The target is a helix-turn-helix transcriptional regulator from Arthrobacter, or possibly one domain of it: MNENETPQKPAAVKVLTRSEVASILGIAPKTLANWHSTGIGPPAMRLHGLVRYDEADFIAWYKACKAAS

The starting binder is an antibody Fv: VH: EVQLVESGGGLVKPGGSLKLSCAASGFTFSLFPMSWVRQTPEKRLEWVAMISYNGSKTYYPDSVKGRFTISRDNAKNTLYLQMSSLRSEDTAMYYCARFLPFLGFDYWGQGTLVTVSA VL: DIQMTQSPASQSASLGESVTITCLASQTVNNKLAWYQQKPGKSPQLLIYAADQLADGVPSRFSGSGSGTKFSFKISSLQAEDFVSYYCQQYYNLPFTFGGGTKLEIK

The site combines a helical surface, including W35, W61, A64, C65 and A68, with a loop running from G39 to A44. Residues marked HC or LC belong to the antibody's heavy or light chain, each numbered sequentially; unmarked residues are the target's. The HC supplies most of the contacts, while the LC meets the target's C-terminal end. However reasonable they look, all structures and binding effects here are computed, not measured. Each mutant is made from, and compared with, the working design, the best so far.

The first mutant has two HC edits, F to L at position 32 and L to P at position 103. HC F32 lies against W61 and A64, and HC L103 against A68. The pair ranks worse, and its placement on the target is uncertain. Losing an aromatic face or constraining the backbone with proline could each be responsible.

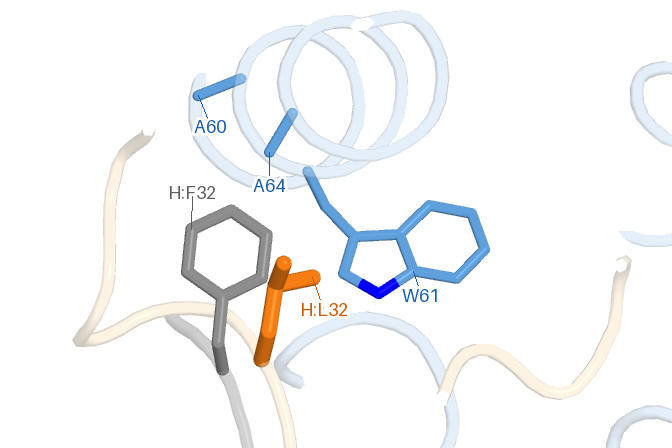
HC F to L at position 32 near A60, W61 and A64, with the old side chain gray, the new one orange and target residues blue. Dashes in these pictures mark polar contacts in a single prediction; the discussion ignores those that don't recur across predictions.

The next pairs R to K at HC position 98 with Y to W at LC position 49. HC R98 only grazes A64; LC Y49, a framework residue, rests on S69. Predicted affinity falls sharply, with no reliable model of the complex. The larger ring may crowd the target's terminus, or lysine may support the CDR-H3 loop less well.

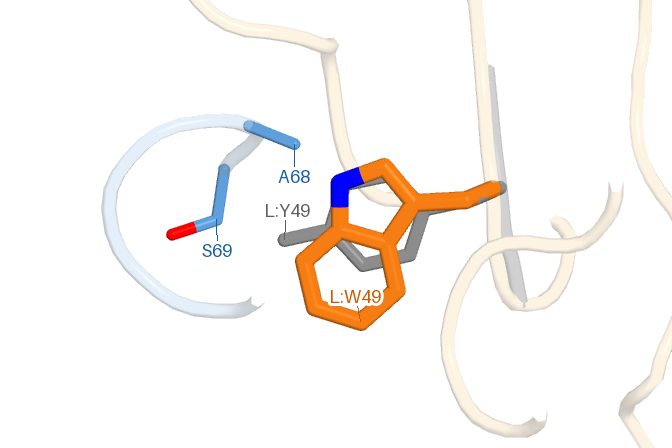
LC Y to W at position 49, with A68 and S69.

A single edit follows, S to R at HC position 52, where the serine sits against G39. This mutant ranks far worse and finds no well-defined binding position. Glycine lets a partner come very close to the backbone, so there is probably little room for a long, charged side chain.

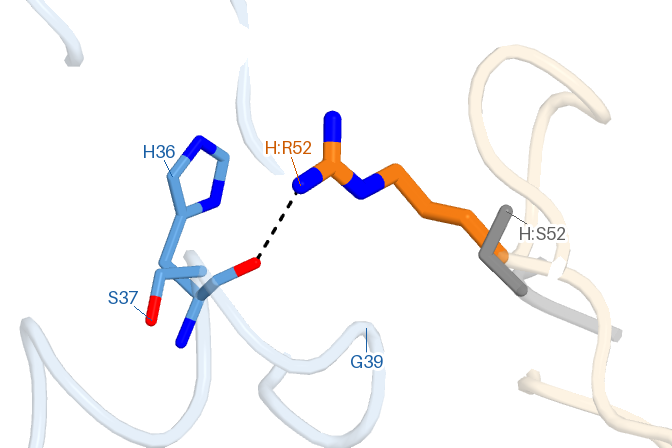
HC S to R at position 52, with H36, S37 and G39.

HC L100 touches W61, A64 and C65, and the edit here is L to V at position 100. Predicted affinity falls, and the binding geometry becomes unclear. Valine is still hydrophobic, but being shorter and branched near the backbone, it may not span the same patch.

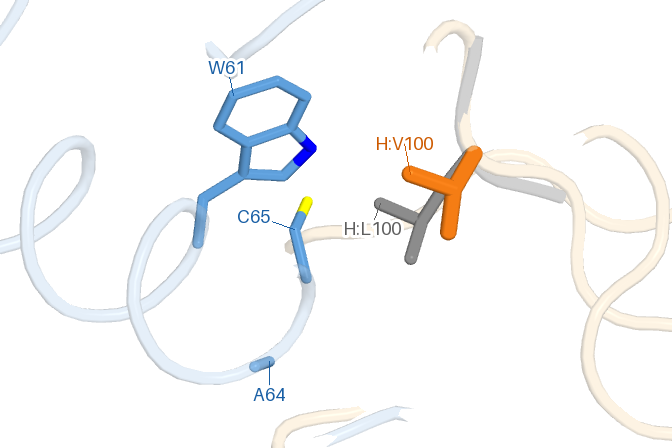
HC L to V at position 100, with W61, A64 and C65.

Two neighbors in the HC change together, P to T at position 101 and F to N at position 102. The proline touches W35, I40 and W61; the phenylalanine reaches L25, I27, W35, W61 and C65. The result ranks worse. HC T101 keeps W35 and I40 and hydrogen-bonds to the I40 backbone, but loses W61, while HC N102 merely brushes C65. The new bond apparently does not repay the lost nonpolar contact.

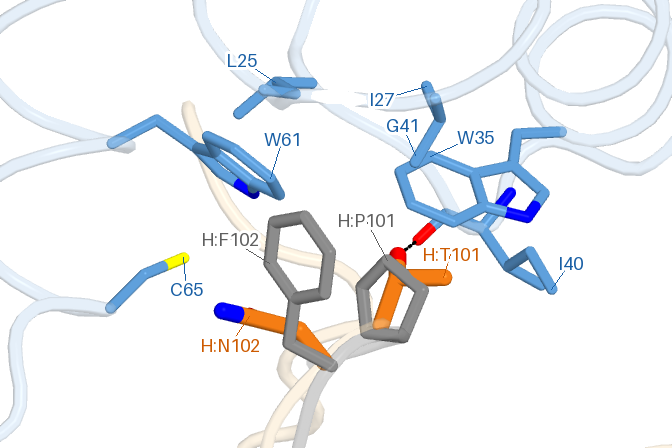
HC P to T at position 101 and F to N at position 102, amid L25, I27, W35, I40, W61 and C65.

In CDR-H2, S to T at HC position 52 accompanies K to H at HC position 57. The serine adjoins G39, and the lysine lies on S37 and hydrogen-bonds to its backbone. A large drop in predicted affinity follows, leaving the pose unresolved. Even an added methyl might crowd position 52, though histidine's shorter reach is an equally possible cause.

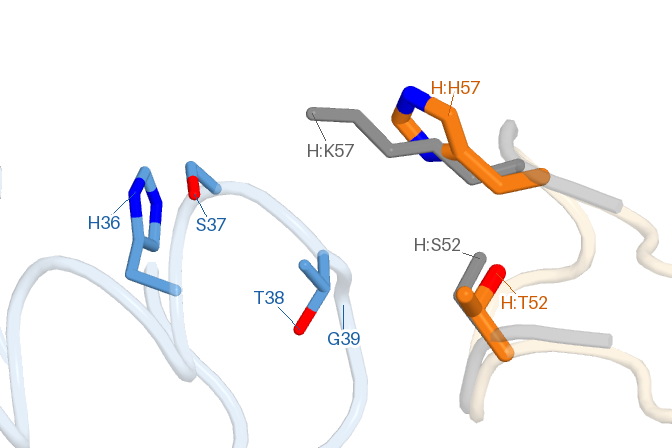
HC S to T at position 52 and K to H at position 57, beside H36 through G39.

Another mutant carries F to V at HC position 32 and F to L at HC position 99. These rings cover W61 and A64, and I40, respectively. It ranks far worse and cannot be placed with confidence. Shrinking both may leave hydrophobic surface uncovered, but their shares cannot be separated.

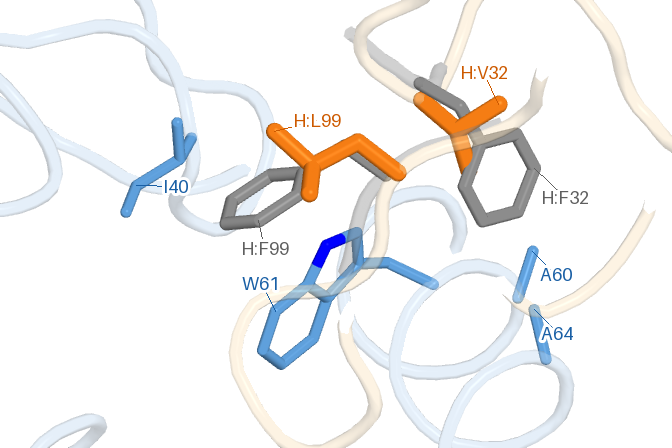
HC F to V at position 32 and F to L at position 99, with I40, A60, W61 and A64.

Next come P to G at HC position 33, which touches I40, and S to F at HC position 52, which touches G39. Predicted affinity falls steeply, and no dependable pose emerges. Bulk at position 52 is again a suspect, although glycine also removes a side-chain contact and may loosen CDR-H1.

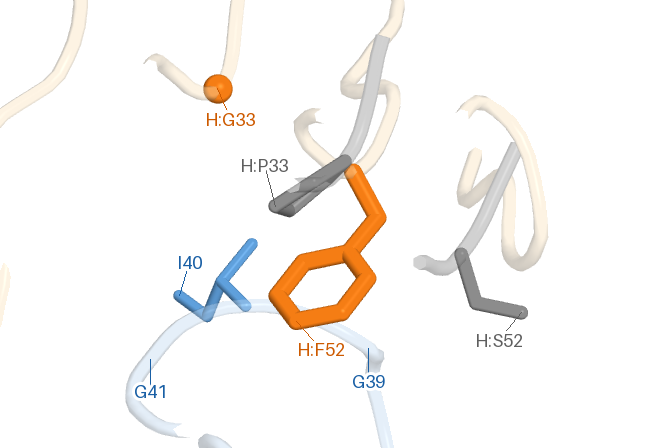
HC P to G at position 33 and S to F at position 52, with G39, I40 and G41.

L to W at HC position 100 is combined with D to I at LC position 56. The leucine contacts W61, A64 and C65; the aspartate lies against A68 and shares a backbone-to-backbone hydrogen bond with it. The combination ranks far worse, its orientation uncertain. Given the valine result, position 100 may need something close to leucine's shape, but the LC edit could also contribute.

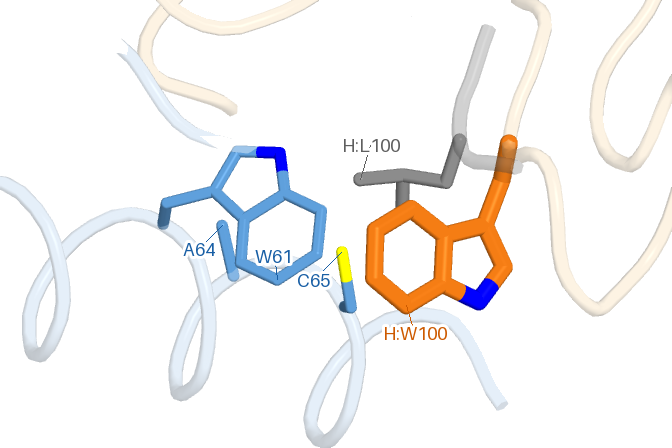
HC L to W at position 100, with W61, A64 and C65.

R to K at HC position 98 returns, now with F to Y at HC position 102. The arginine skims A64, and the phenylalanine sits among L25, I27, W35, W61 and C65. Predicted affinity falls a long way, without a trustworthy pose. A hydroxyl may be costly in these nonpolar surroundings, yet both mutants carrying HC K98 rank far worse, so tyrosine cannot be singled out.

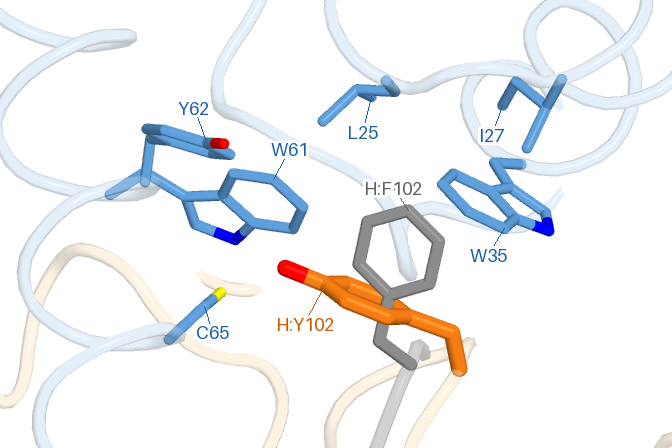
HC F to Y at position 102, with L25, I27, W35, W61 and C65.

The following edits are Y to W at HC position 59 and A to T at LC position 55. The tyrosine rests on T38 and hydrogen-bonds to its backbone; the alanine has only glancing contact with A68. This mutant ranks worse. HC W59 still touches T38, as HC K57 now does too, but the hydrogen bond is gone. LC T55 remains marginal, making the missing hydroxyl the likelier cause.

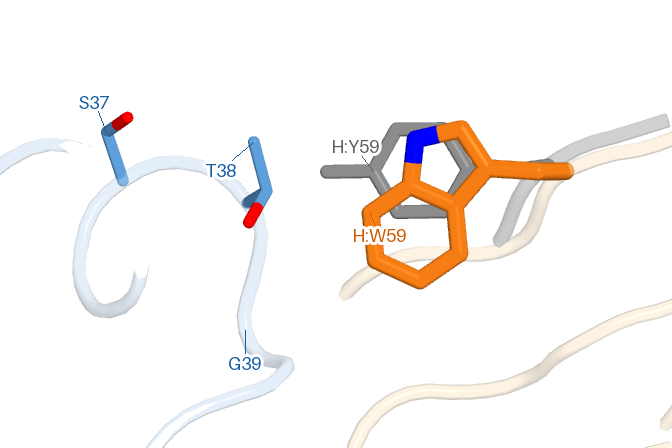
HC Y to W at position 59, with S37, T38 and G39.

HC Y53 lies against P43 and hydrogen-bonds to the A44 backbone. With Y to S at position 53 as the only edit, predicted affinity falls greatly and the complex is poorly defined. Serine retains a hydroxyl, but presumably lacks both the reach for A44 and the flat surface for P43.

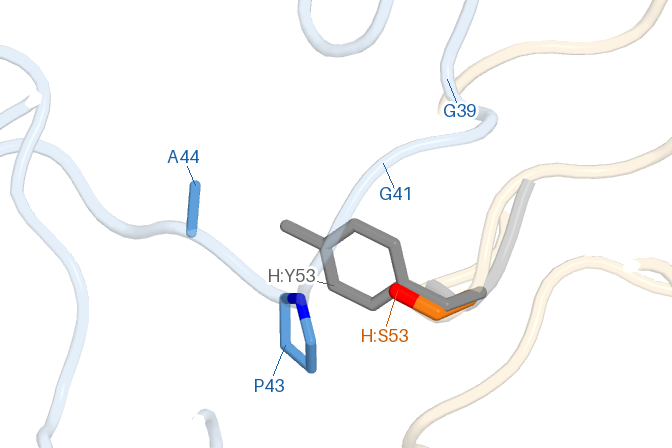
HC Y to S at position 53, with G39, G41, P43 and A44.

F to L at HC position 32 is tried again, this time with A to I at LC position 55. The old residues touch W61 and A64, and faintly A68, respectively. The mutant ranks worse. Both new side chains keep those contacts, but HC L100 loses W61 and LC D56 no longer nestles against A68. Either edit may have shifted its neighbors.

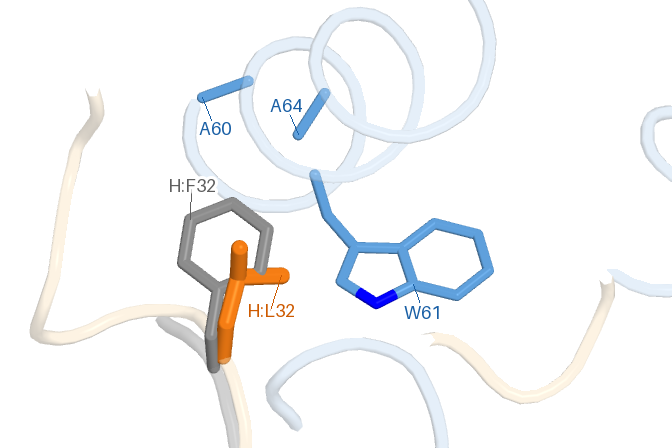
HC F to L at position 32, with A60, W61 and A64.

P to Y at HC position 33 changes only the residue that meets I40. It ranks far worse, and the prediction settles on no clear arrangement. The space beside the target loop is probably too tight for an aromatic ring.

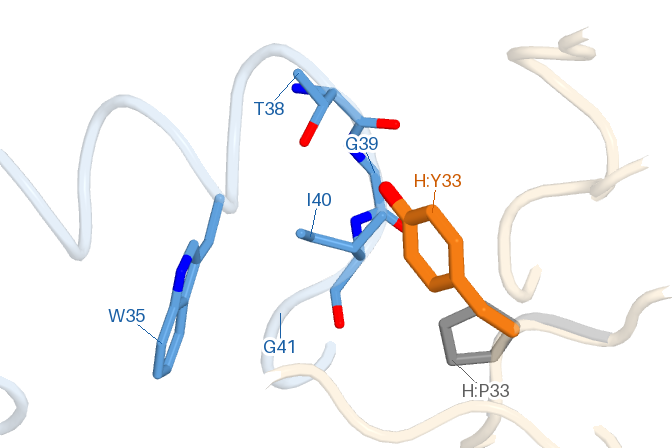
HC P to Y at position 33, overlaid on the working design's pose, with W35, T38, G39, I40 and G41.

F to L at HC position 102 comes with F to Y at LC position 96. The HC ring contacts L25, I27, W35, W61 and C65, whereas the LC ring has no consistent target contact. Predicted affinity rises, and this becomes the working design. HC L102 retains only W35, and LC Y96 just reaches I40. The contacts do not explain the gain, and neither edit can be credited alone.

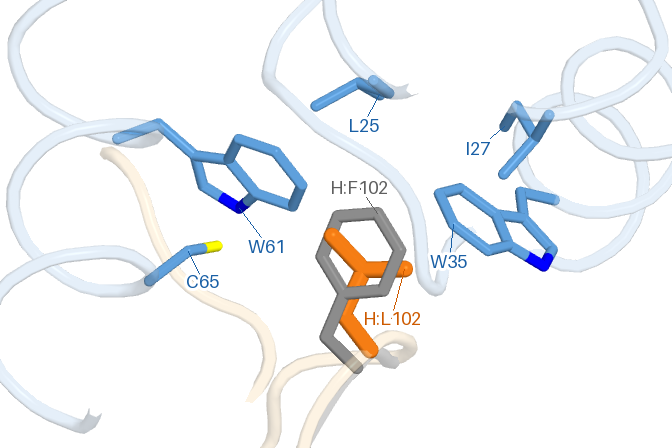
HC F to L at position 102, with L25, I27, W35, W61 and C65.

On that background comes P to A at HC position 33, where proline still touches I40. The mutant ranks better and takes over as the working design. Alanine keeps I40, while HC Y53 gains contact with G39 and G41 and a backbone-to-backbone hydrogen bond to G39. A small side chain seems to let CDR-H2 settle closer to the target loop, consistent with the poor showing of tyrosine here.

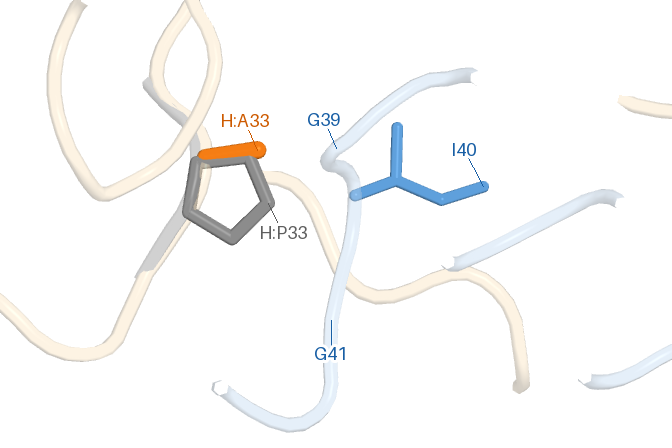
HC P to A at position 33, with G39, I40 and G41.

The edit A to V at LC position 55 enlarges a residue that scarcely meets A68. Predicted affinity is essentially unchanged, and the working design stays. Valine makes the same slight contact, suggesting that the extra bulk finds little to grip.

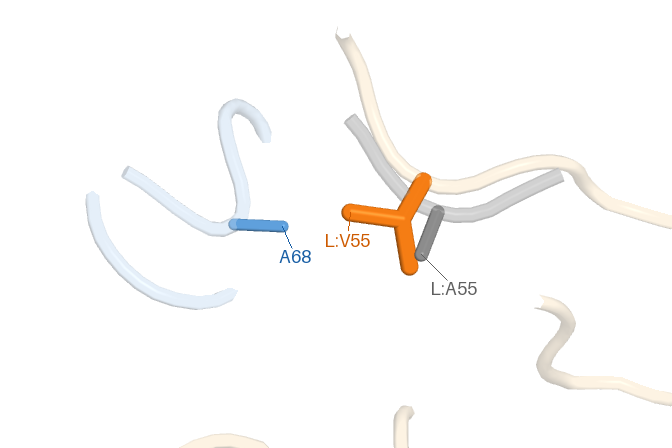
LC A to V at position 55, with A68.

S to N at HC position 56 is paired with V to I at LC position 29; neither old residue contacts the target consistently. This mutant ranks about the same and is not carried forward. The replacements also make no lasting contact, which probably explains their neutrality.

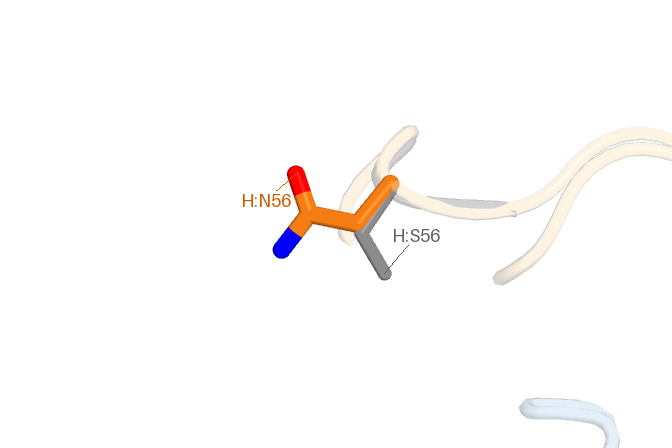
HC S to N at position 56, with no target residue near enough to draw.

The best design overall carries P to A at HC position 33, F to L at HC position 102 and F to Y at LC position 96. It ranks far better than the start, and its interface is predicted with confidence.

Its sequence is: VH: EVQLVESGGGLVKPGGSLKLSCAASGFTFSLFAMSWVRQTPEKRLEWVAMISYNGSKTYYPDSVKGRFTISRDNAKNTLYLQMSSLRSEDTAMYYCARFLPLLGFDYWGQGTLVTVSA VL: DIQMTQSPASQSASLGESVTITCLASQTVNNKLAWYQQKPGKSPQLLIYAADQLADGVPSRFSGSGSGTKFSFKISSLQAEDFVSYYCQQYYNLPYTFGGGTKLEIK

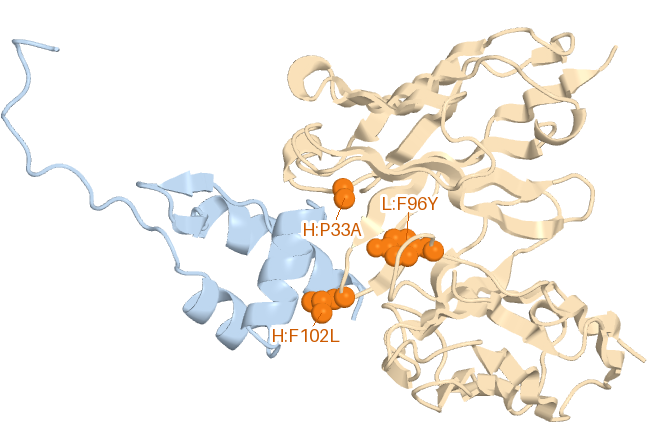
The final complex, with the target pale blue, the binder pale orange and side chains that differ from the start as orange spheres.

For this target, the predictions favor nonpolar cover over W35, I40, W61, A64 and C65, supplied by HC F32 and by HC F99, L100, P101, L102 and L103. Shape appears to matter: leucine is preferred to valine at HC position 100, and leucine serves at HC position 102, at least alongside LC Y96. At the edges, HC L31 covers P43, D57 and A60, while LC Y49 and LC D56 hold the target's terminus.

Along S37 to A44, the predictions favor small residues at close quarters, HC A33 and HC S52, and longer ones that hydrogen-bond to the target's backbone, HC Y53, K57 and Y59. They argue against bulk at HC positions 33 and 52 and against shortening HC Y53. Less certainly, because the edits came in pairs, they discourage polar residues at HC positions 101 and 102, smaller ones at HC position 32, and replacement of HC R98 or HC Y59.